A nanobody against the bacterial protein Alr4706

The surface that the nanobody covers on Alr4706 is built from helices and the loops around them. At its centre is a helical stretch of mostly uncharged residues, where small side chains lie beside an aromatic ring. A glycine-containing loop follows that stretch, and the rest of the site comes from a tyrosine-bearing loop near the C terminus and a lysine- and arginine-rich helix near the N terminus.

The target sequence is: MLHIKQLFAISIKFWRKKMDSLIGQIVLFAGNFAPHGWALCNGQLLSIQEYTAVYSILGTTFGGDGVQTFALPNLPIVPDTDGKGESRYIICLYGIYPSRW

The starting nanobody, a single domain of 125 residues, is: QVQLVESGGGVVQPGRSLRLSCAASGSLSSALLLGWYRQAPGKQRELVASINLVNRKTNYADSVKGRFTISRDNSKNTMYLQMNSLKPEDTAVYYCYALLQYRDDYGDNTVGEYWGQGTQVTVSS

Computed backbone of the complex, before any changes:
Amino acid sequence: MLHIKQLFAISIKFWRKKMDSLIGQIVLFAGNFAPHGWALCNGQLLSIQEYTAVYSILGTTFGGDGVQTFALPNLPIVPDTDGKGESRYIICLYGIYPSRW
Amino acid sequence: QVQLVESGGGVVQPGRSLRLSCAASGSLSSALLLGWYRQAPGKQRELVASINLVNRKTNYADSVKGRFTISRDNSKNTMYLQMNSLKPEDTAVYYCYALLQYRDDYGDNTVGEYWGQGTQVTVSS
């Protein structure tokens, strides 16, 4: 049986799970920066050793040498319909590993 | 927790072969990526051979393609690196590596990274 501390931790985790993102998830973001744990999808090279979980999902599909580096997707900047601003695609680098099964 | 232990390193002449072994203390059945890194003095560590179990691809650094072969034996929780036609440029410490998937105490799907302590390979005349 769970103790009160364990039930509280489960409740906090449930709230965070509603907000948690999957590694490799891509969203359109209206800020001009990537939030902590995310990166802009600008086709940049990342270290395999530093981001091996992301690498296991992407491989070298979007570039990189597969030895030291792999590339993130290179996705377009999305202009506002009225030309007043831009949105940008971001990709999750830290989060829940997407289950295959 | 998984511990990885490499063996099979040593000093060899150019053109010779070595077979590295990496024994895991536990199951590798949850592996997402298995591989061999190497690091020469003064250089960055590089992934020279890997089995990516998510996309089912085996990858090799261009400098070792056709000469090195990564393999594994699931029944023994062991992975191997067969290194043929060794060159002085292959001199490095070789590390085996595993990225494993597991569920944490809260049931979330997470990953663990595991490194061997390394084995020295020296190719010299």
């Amino acid at each position: 049986m769970l103790h009160i501390k364990q039930l509280f931790a489960i409740s906090i985790k449930f709230w965070r799970k509603k907000m948690d993102s999957l590694i490799g998830q891509i969203v359109l973001f209206a800020g001009n920066f990537a939030p902590h744990g995310w990166a802009l999808c600008n086709g940049q090279l990342l270290s395999i050793q530093e981001y091996t979980a992301v690498y296991s999902i992407l491989g070298t599909t979007f570039g990189g040498d597969g030895v030291q580096t792999f590339a993130l997707p290179n996705l377009p900047i999305v202009p506002d319909t009225d030309g007043k601003g831009e949105s940008r695609y971001i990709i999750c680098l830290y989060g829940i590993y997407p289950s295959r099964w | 927790q998984v511990q990885l232990v490499e063996s099979g390193g040593g000093v060899v002449q150019p053109g010779r072969s070595l077979r590295l072994s990496c024994a895991a203390s536990g199951s590798l059945s949850s592996a997402l990526l298995l591989g061999w890194y190497r690091q020469a003095p003064g250089k960055q560590r590089e992934l020279v051979a890997s089995i990516n179990l998510v996309n089912r691809k085996t990858n090799y650094a261009d400098s070792v393609k056709g000469r090195f072969t990564i393999s594994r034996d699931n029944s023994k929780n062991t992975m191997y690196l067969q290194m043929n036609s060794l060159k002085p440029e292959d001199t490095a410490v070789y590390y085996c590596y595993a990225l494993l998937q597991y569920r944490d105490d809260y049931g979330d799907n997470t990953v663990g990274e595991y490194w061997g302590q390394g084995t020295q390979v020296t190719v010299s005349s």

Residues are numbered sequentially along each chain, not by an antibody scheme. All structures and changes in binding described here come from computation, and none from experiment. Each design makes one edit to the incumbent, the best design so far, and is compared with it.

The first edit is Q101E, in CDR3, where the binder's Gln101 only grazes the target's Tyr97 and Ser99. Predicted binding is stronger, and this design becomes the incumbent. The glutamate grazes the same residues, so the contacts do not explain the gain.

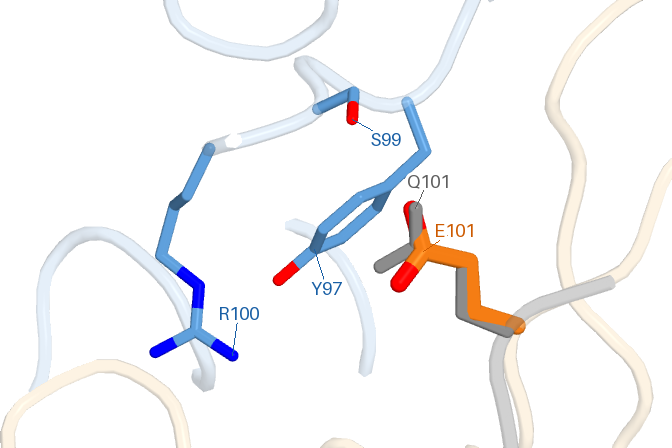
Q101E beside the target's Tyr97, Ser99 and Arg100, with the old side chain gray, the new one orange and target residues blue. These views use one predicted model apiece and draw its polar contacts as dashes; the description keeps to bonds found in a majority of the models.

N59W changes a CDR2 asparagine that hydrogen bonds to the backbone of the target's Gly66. The design is expected to be a far weaker binder and is set aside. No reliable bound arrangement emerges, so its contacts cannot be read. A plausible explanation is that the bulky indole does not fit where a small polar group approaches the target's main chain.

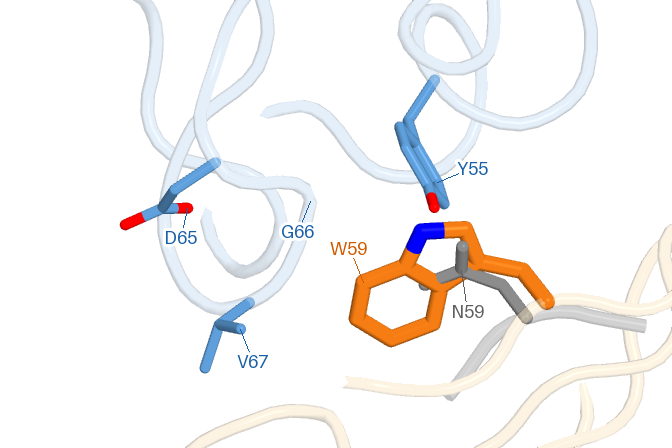
N59W with the target's Tyr55, Asp65, Gly66 and Val67.

In CDR3, D108R reverses a charge. The binder's Asp108 forms a salt bridge with the target's Arg16 and rests against Ile96, but also lies close to the like charge of Asp20. Predicted binding is about the same, and the incumbent stays. The arginine keeps the Ile96 contact and pairs with Asp20 instead of Arg16. With both charges nearby on the target, the reversal probably just trades one partner for another.

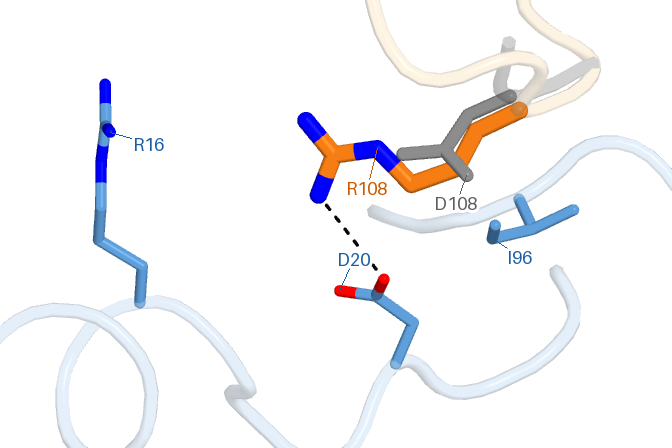
D108R with the target's Arg16, Asp20 and Ile96.

L99V shortens the CDR3 leucine that lies against Thr52 and Ala53 in the target's central helix. The result is a much poorer predicted binder, which is dropped. Its placement on the target is too uncertain to give contacts. Valine is also hydrophobic, but it is shorter and branches next to the backbone, so it may be unable to reach these small residues.

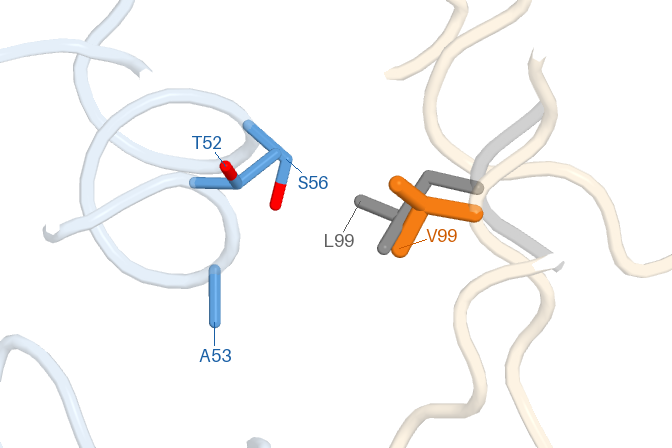
L99V with the target's Thr52, Ala53 and Ser56.

D108Y puts a neutral ring in place of the binder's aspartate between the target's Arg16, Asp20 and Ile96. Predicted binding hardly changes, and the aspartate is retained. The tyrosine lies against Arg16 and Ile96 and hydrogen bonds to the backbone of Lys17. Acidic, basic and aromatic residues all do about equally well here, which suggests that no particular interaction at this position matters much.

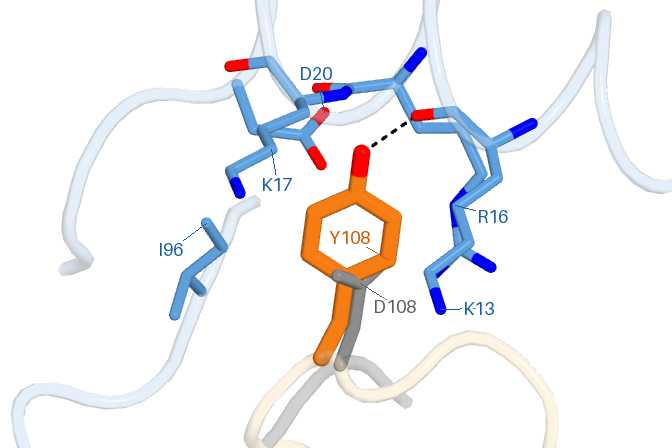
D108Y with the target's Lys13, Arg16, Lys17, Asp20 and Ile96.

Y97H alters the binder's own Tyr97, a CDR3 residue that sits against the target's Thr52. The design is expected to bind about as well as the incumbent, which remains. The smaller histidine only brushes Thr52, and contacts shift elsewhere. The binder's Glu113 gains a hydrogen bond to Thr52, and its Tyr37 and Asn59 settle against the target's Gln49 and Gly66, while its Glu46, Leu47 and Ala61 lose contacts with Val67. These gains and losses may roughly cancel.

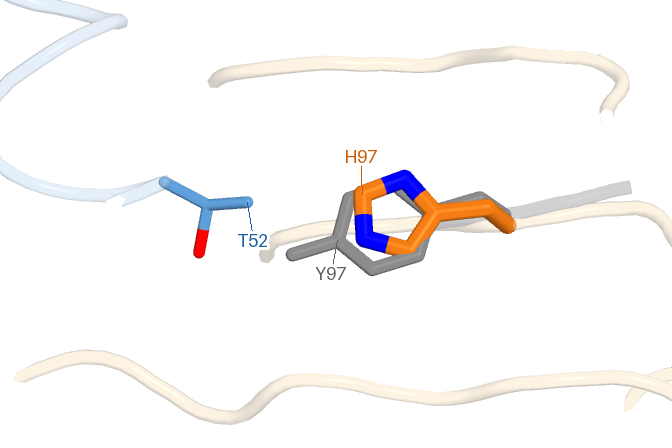
Y97H with the target's Thr52.

N55R replaces a CDR2 asparagine that has no persistent contact with the target. This is a better predicted binder, and it takes over as the incumbent, carrying Q101E + N55R. The arginine hydrogen bonds to the backbone of the target's Ile57 and to Thr61, and lies along Leu58. The binder's Asn52 and Asn59 also gain hydrogen bonds to the target's Tyr55, although some contacts with Val67 and Arg100 are lost. The likely advantage is reach: arginine's long stem can cover a hydrophobic side chain while its tip donates hydrogen bonds at the end of the helix.

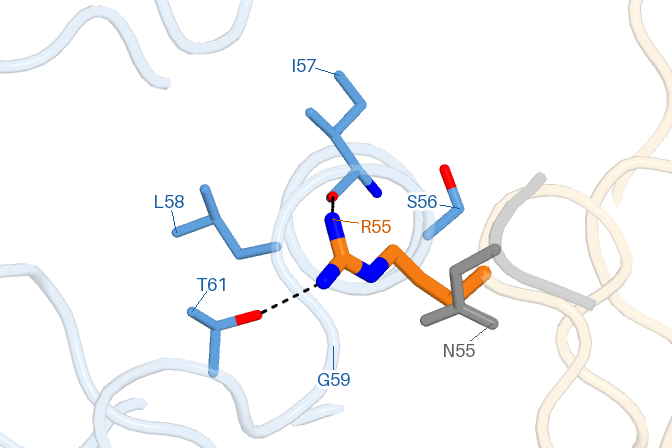
N55R with the target's Ser56, Ile57, Leu58, Gly59 and Thr61.

T110V swaps a hydroxyl for a methyl group on a CDR3 threonine that just brushes the target's Tyr97. Predicted binding is essentially unchanged, so the edit is not kept. The valine makes no lasting contact, and the binder's Arg55 no longer lies against the target's Leu58. Position 110 seems too peripheral for added hydrophobicity to help.

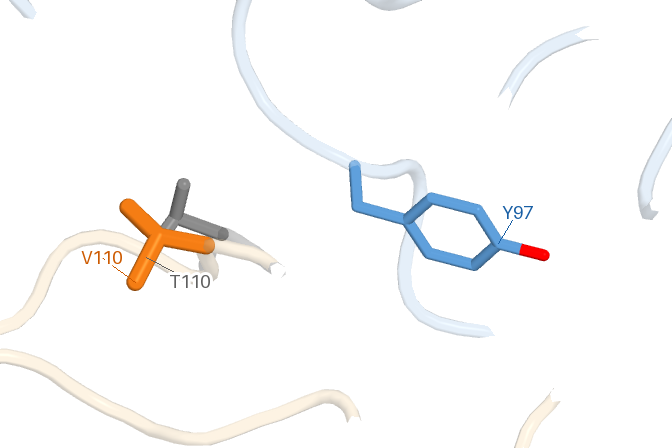
T110V with the target's Tyr97.

In CDR1, L33K introduces a charge where the binder's Leu33 rests on the target's Thr52 and Tyr55. Predicted binding is weaker, and the leucine stays. Lysine keeps the contact with Tyr55 but loses Thr52, and the binder's Leu99 comes away from the target's Ala53. A flexible, charged side chain probably covers this uncharged patch poorly, and it finds no acidic partner to repay the cost of shedding water.

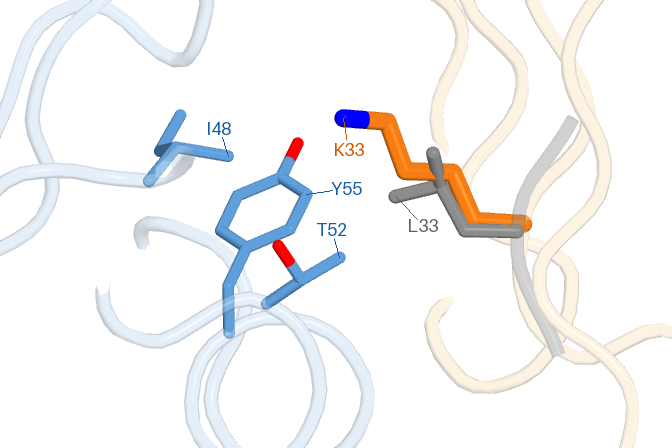
L33K with the target's Ile48, Thr52 and Tyr55.

V54A trims the CDR2 valine that touches the target's Ser56 and Arg100. The design is expected to be a weaker binder and is not carried forward. Alanine still meets Ser56, but its contact with Arg100 is now a hydrogen bond from the binder's backbone. That bond apparently does not make up for the packing that valine's methyl groups provide.

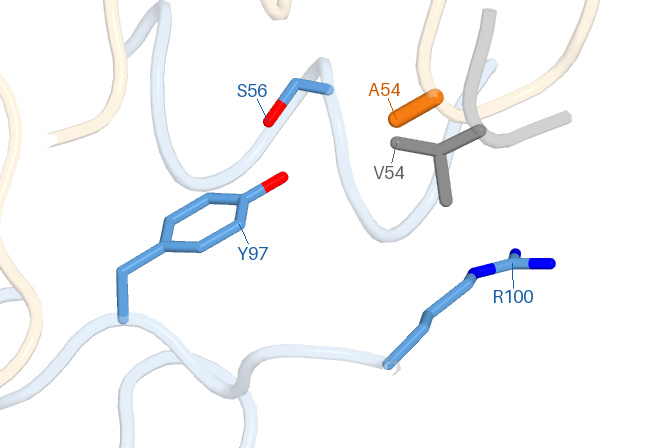
V54A with the target's Ser56, Tyr97 and Arg100.

N109Q lengthens a CDR3 asparagine by one methylene. The binder's Asn109 pairs main chain to main chain with the target's Tyr97, and its side chain also hydrogen bonds to that residue's backbone. The edit gives a poorer predicted binder, leaving the incumbent in place. Glutamine makes neither bond and only skims Ile96 and Tyr97. The longer side chain may keep the two backbones from approaching closely.

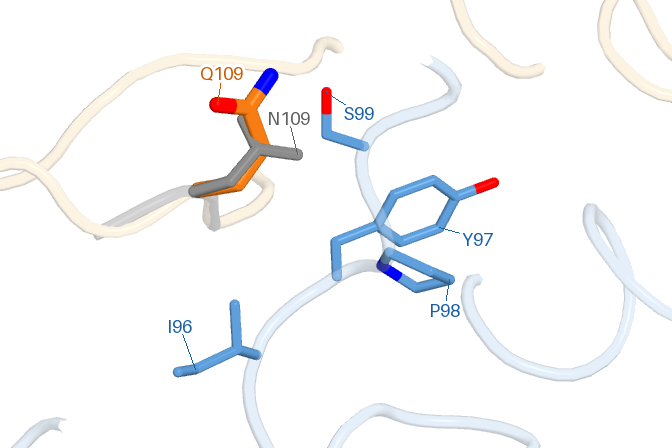
N109Q with the target's Ile96, Tyr97, Pro98 and Ser99.

L33F places an aromatic ring at the CDR1 position where leucine meets the target's Thr52 and Tyr55. Predicted binding is stronger, and the incumbent now carries Q101E + N55R + L33F. Phenylalanine keeps those contacts and extends to Ile48. Elsewhere, the binder's Tyr97 gains a hydrogen bond to the target's Thr52, its Leu47 backbone gains one to Gln68, and its Asn52 settles against Tyr55. The flat, nonpolar ring appears to cover this face of the helix more fully than leucine does.

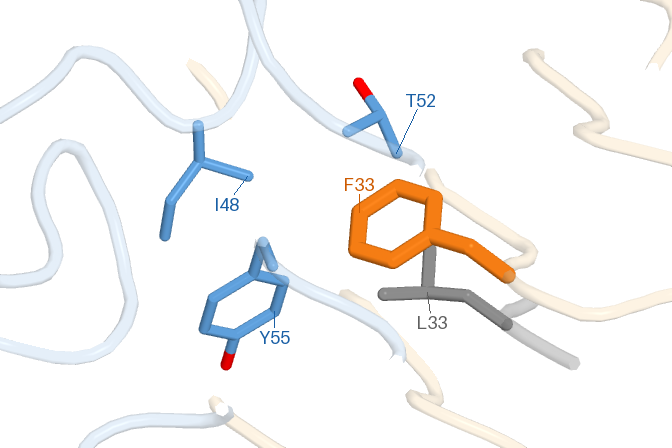
L33F with the target's Ile48, Thr52 and Tyr55.

Y106G removes the side chain of a CDR3 tyrosine that leans on the target's Arg16. The design is neither a better nor a poorer predicted binder, and the tyrosine is kept. Glycine gives up that contact, while its backbone hydrogen bonds to the target's Lys17. Either the new bond compensates or the ring contributes little in the first place.

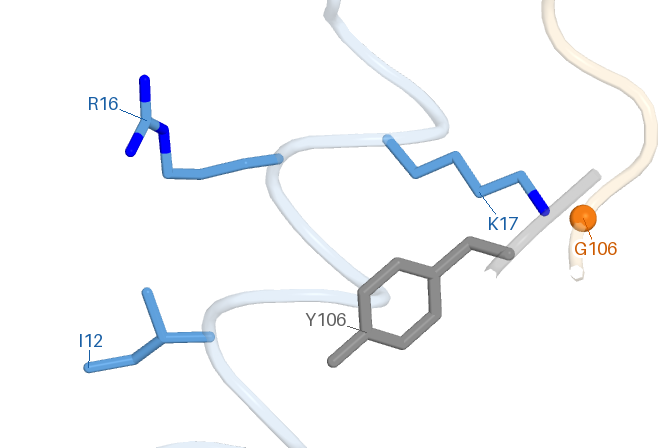
Y106G with the target's Ile12, Arg16 and Lys17.

R103K exchanges one basic residue for another at a CDR3 position with no regular target contact. Predicted binding stays about level, and the incumbent stands. Lysine finds no steady partner either, so the neutral result fits an edit that preserves charge outside the contact surface.

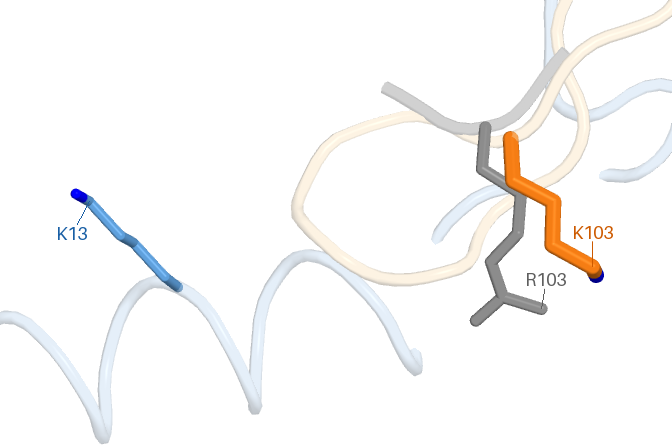
R103K with the target's Lys13.

N109S shortens the binder's asparagine whose main chain pairs with that of the target's Tyr97. The design is expected to bind much as the incumbent does, and it is not adopted. Serine preserves the backbone hydrogen bond and sits against Tyr97. Taken with the glutamine result, this suggests that the position needs a side chain short enough to allow the pairing, and that the amide itself is dispensable.

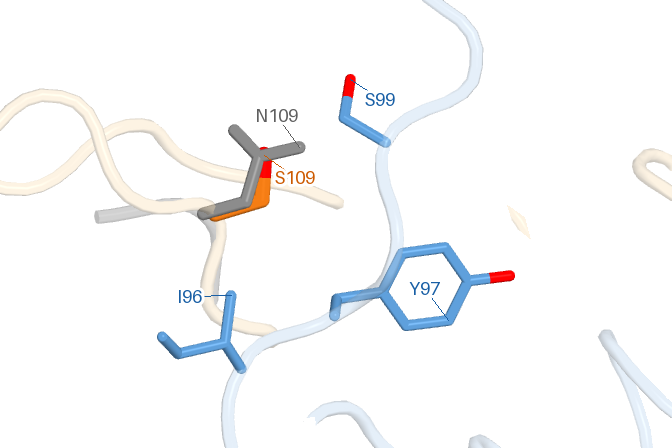
N109S with the target's Ile96, Tyr97 and Ser99.

F33W enlarges the CDR1 ring that covers the target's Ile48, Thr52 and Tyr55. Predicted binding is weaker, so phenylalanine remains. Tryptophan touches the same residues and adds Ser56, but the binder's Asn52 loses both its hydrogen bond and its packing with Tyr55, and its Leu47 loses the bond to Gln68. The binder's Asn59 does regain its bond to the Gly66 backbone. The indole probably exceeds the available space, extending its own contact at its neighbours' expense.

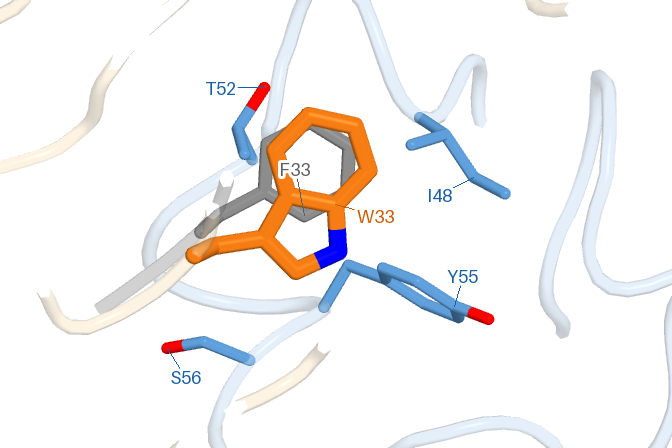
F33W with the target's Ile48, Thr52, Tyr55 and Ser56.

L99M substitutes an unbranched side chain for the binder's leucine on the target's Thr52 and Ala53. Predicted binding is comparable, and the incumbent is unchanged. Methionine touches the same residues, although the binder's Tyr97 loses its hydrogen bond to Thr52. Since methionine serves and valine does not, the requirement seems to be a hydrophobic side chain with enough length.

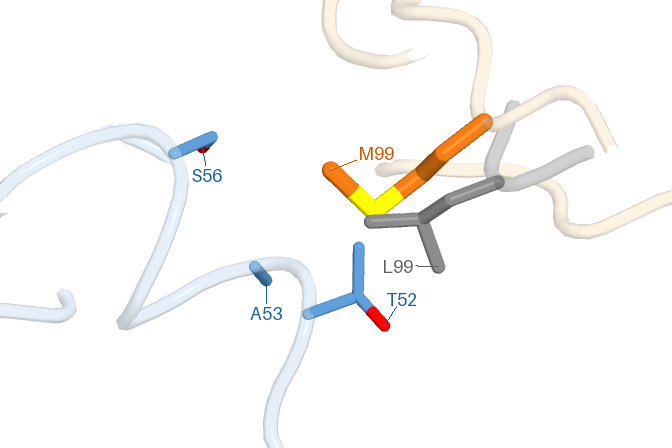
L99M with the target's Thr52, Ala53 and Ser56.

E101Q restores the original glutamine where the binder's Glu101 lightly touches the target's Tyr97 and Ser99. The design is an equivalent predicted binder, and the glutamate stays. Glutamine touches those residues just as lightly, while the binder's Arg45 gains a hydrogen bond to the target's Gln49 and its Val54 loses contact with Arg100. The earlier benefit of glutamate is not evident in this background, so it may depend on context or be less secure than it first appears.

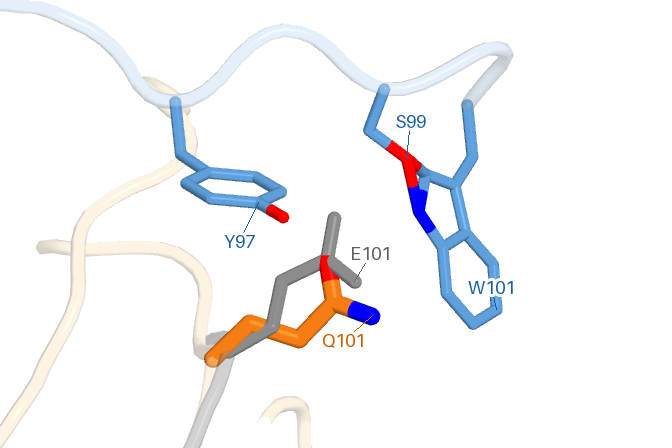
E101Q with the target's Tyr97, Ser99 and Trp101.

The best design overall carries L33F + N55R + Q101E. It is expected to be a far stronger binder than the starting nanobody, and its interface is modelled with confidence.

Its sequence is: QVQLVESGGGVVQPGRSLRLSCAASGSLSSALFLGWYRQAPGKQRELVASINLVRRKTNYADSVKGRFTISRDNSKNTMYLQMNSLKPEDTAVYYCYALLEYRDDYGDNTVGEYWGQGTQVTVSS

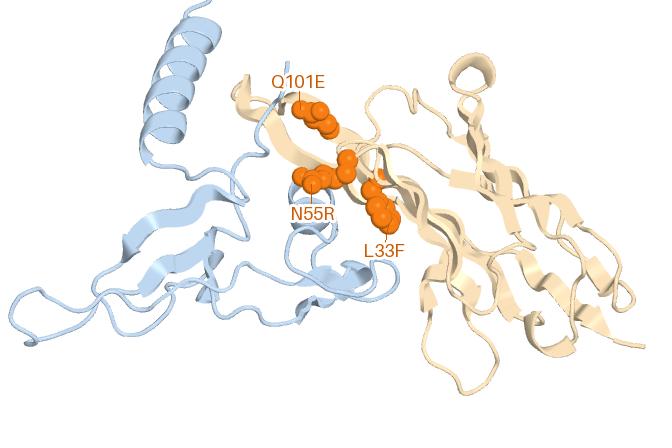
The whole final complex, with the target pale blue, the binder pale orange and the side chains that differ from the start as orange spheres.

The predictions favor a binder that fits closely over the target's central helix, from Ile48 to Leu58. At binder position 33, phenylalanine suits the patch formed by the target's Ile48, Thr52 and Tyr55 better than leucine, lysine or tryptophan. Position 99 needs the reach of leucine or methionine to cover Thr52 and Ala53. In CDR2, valine is preferred to alanine at 54, against Ser56 and Arg100, and arginine at 55 supplies hydrogen bonds to the Ile57 backbone and Thr61. Asparagine suits position 59, near the target's Tyr55 and Gly66, and a short asparagine or serine at 109 preserves the backbone pairing with the target's Tyr97.

The same predictions argue against a lysine or excess bulk at binder position 33, tryptophan at 59, shortening at 54 or 99, and lengthening at 109. They are largely indifferent to the edits tried at 97, 103, 106, 108 and 110, and equivocal about glutamate at 101. On this target, well-sized side chains along the central helix appear to matter more than charge pairing around Arg16 and Asp20.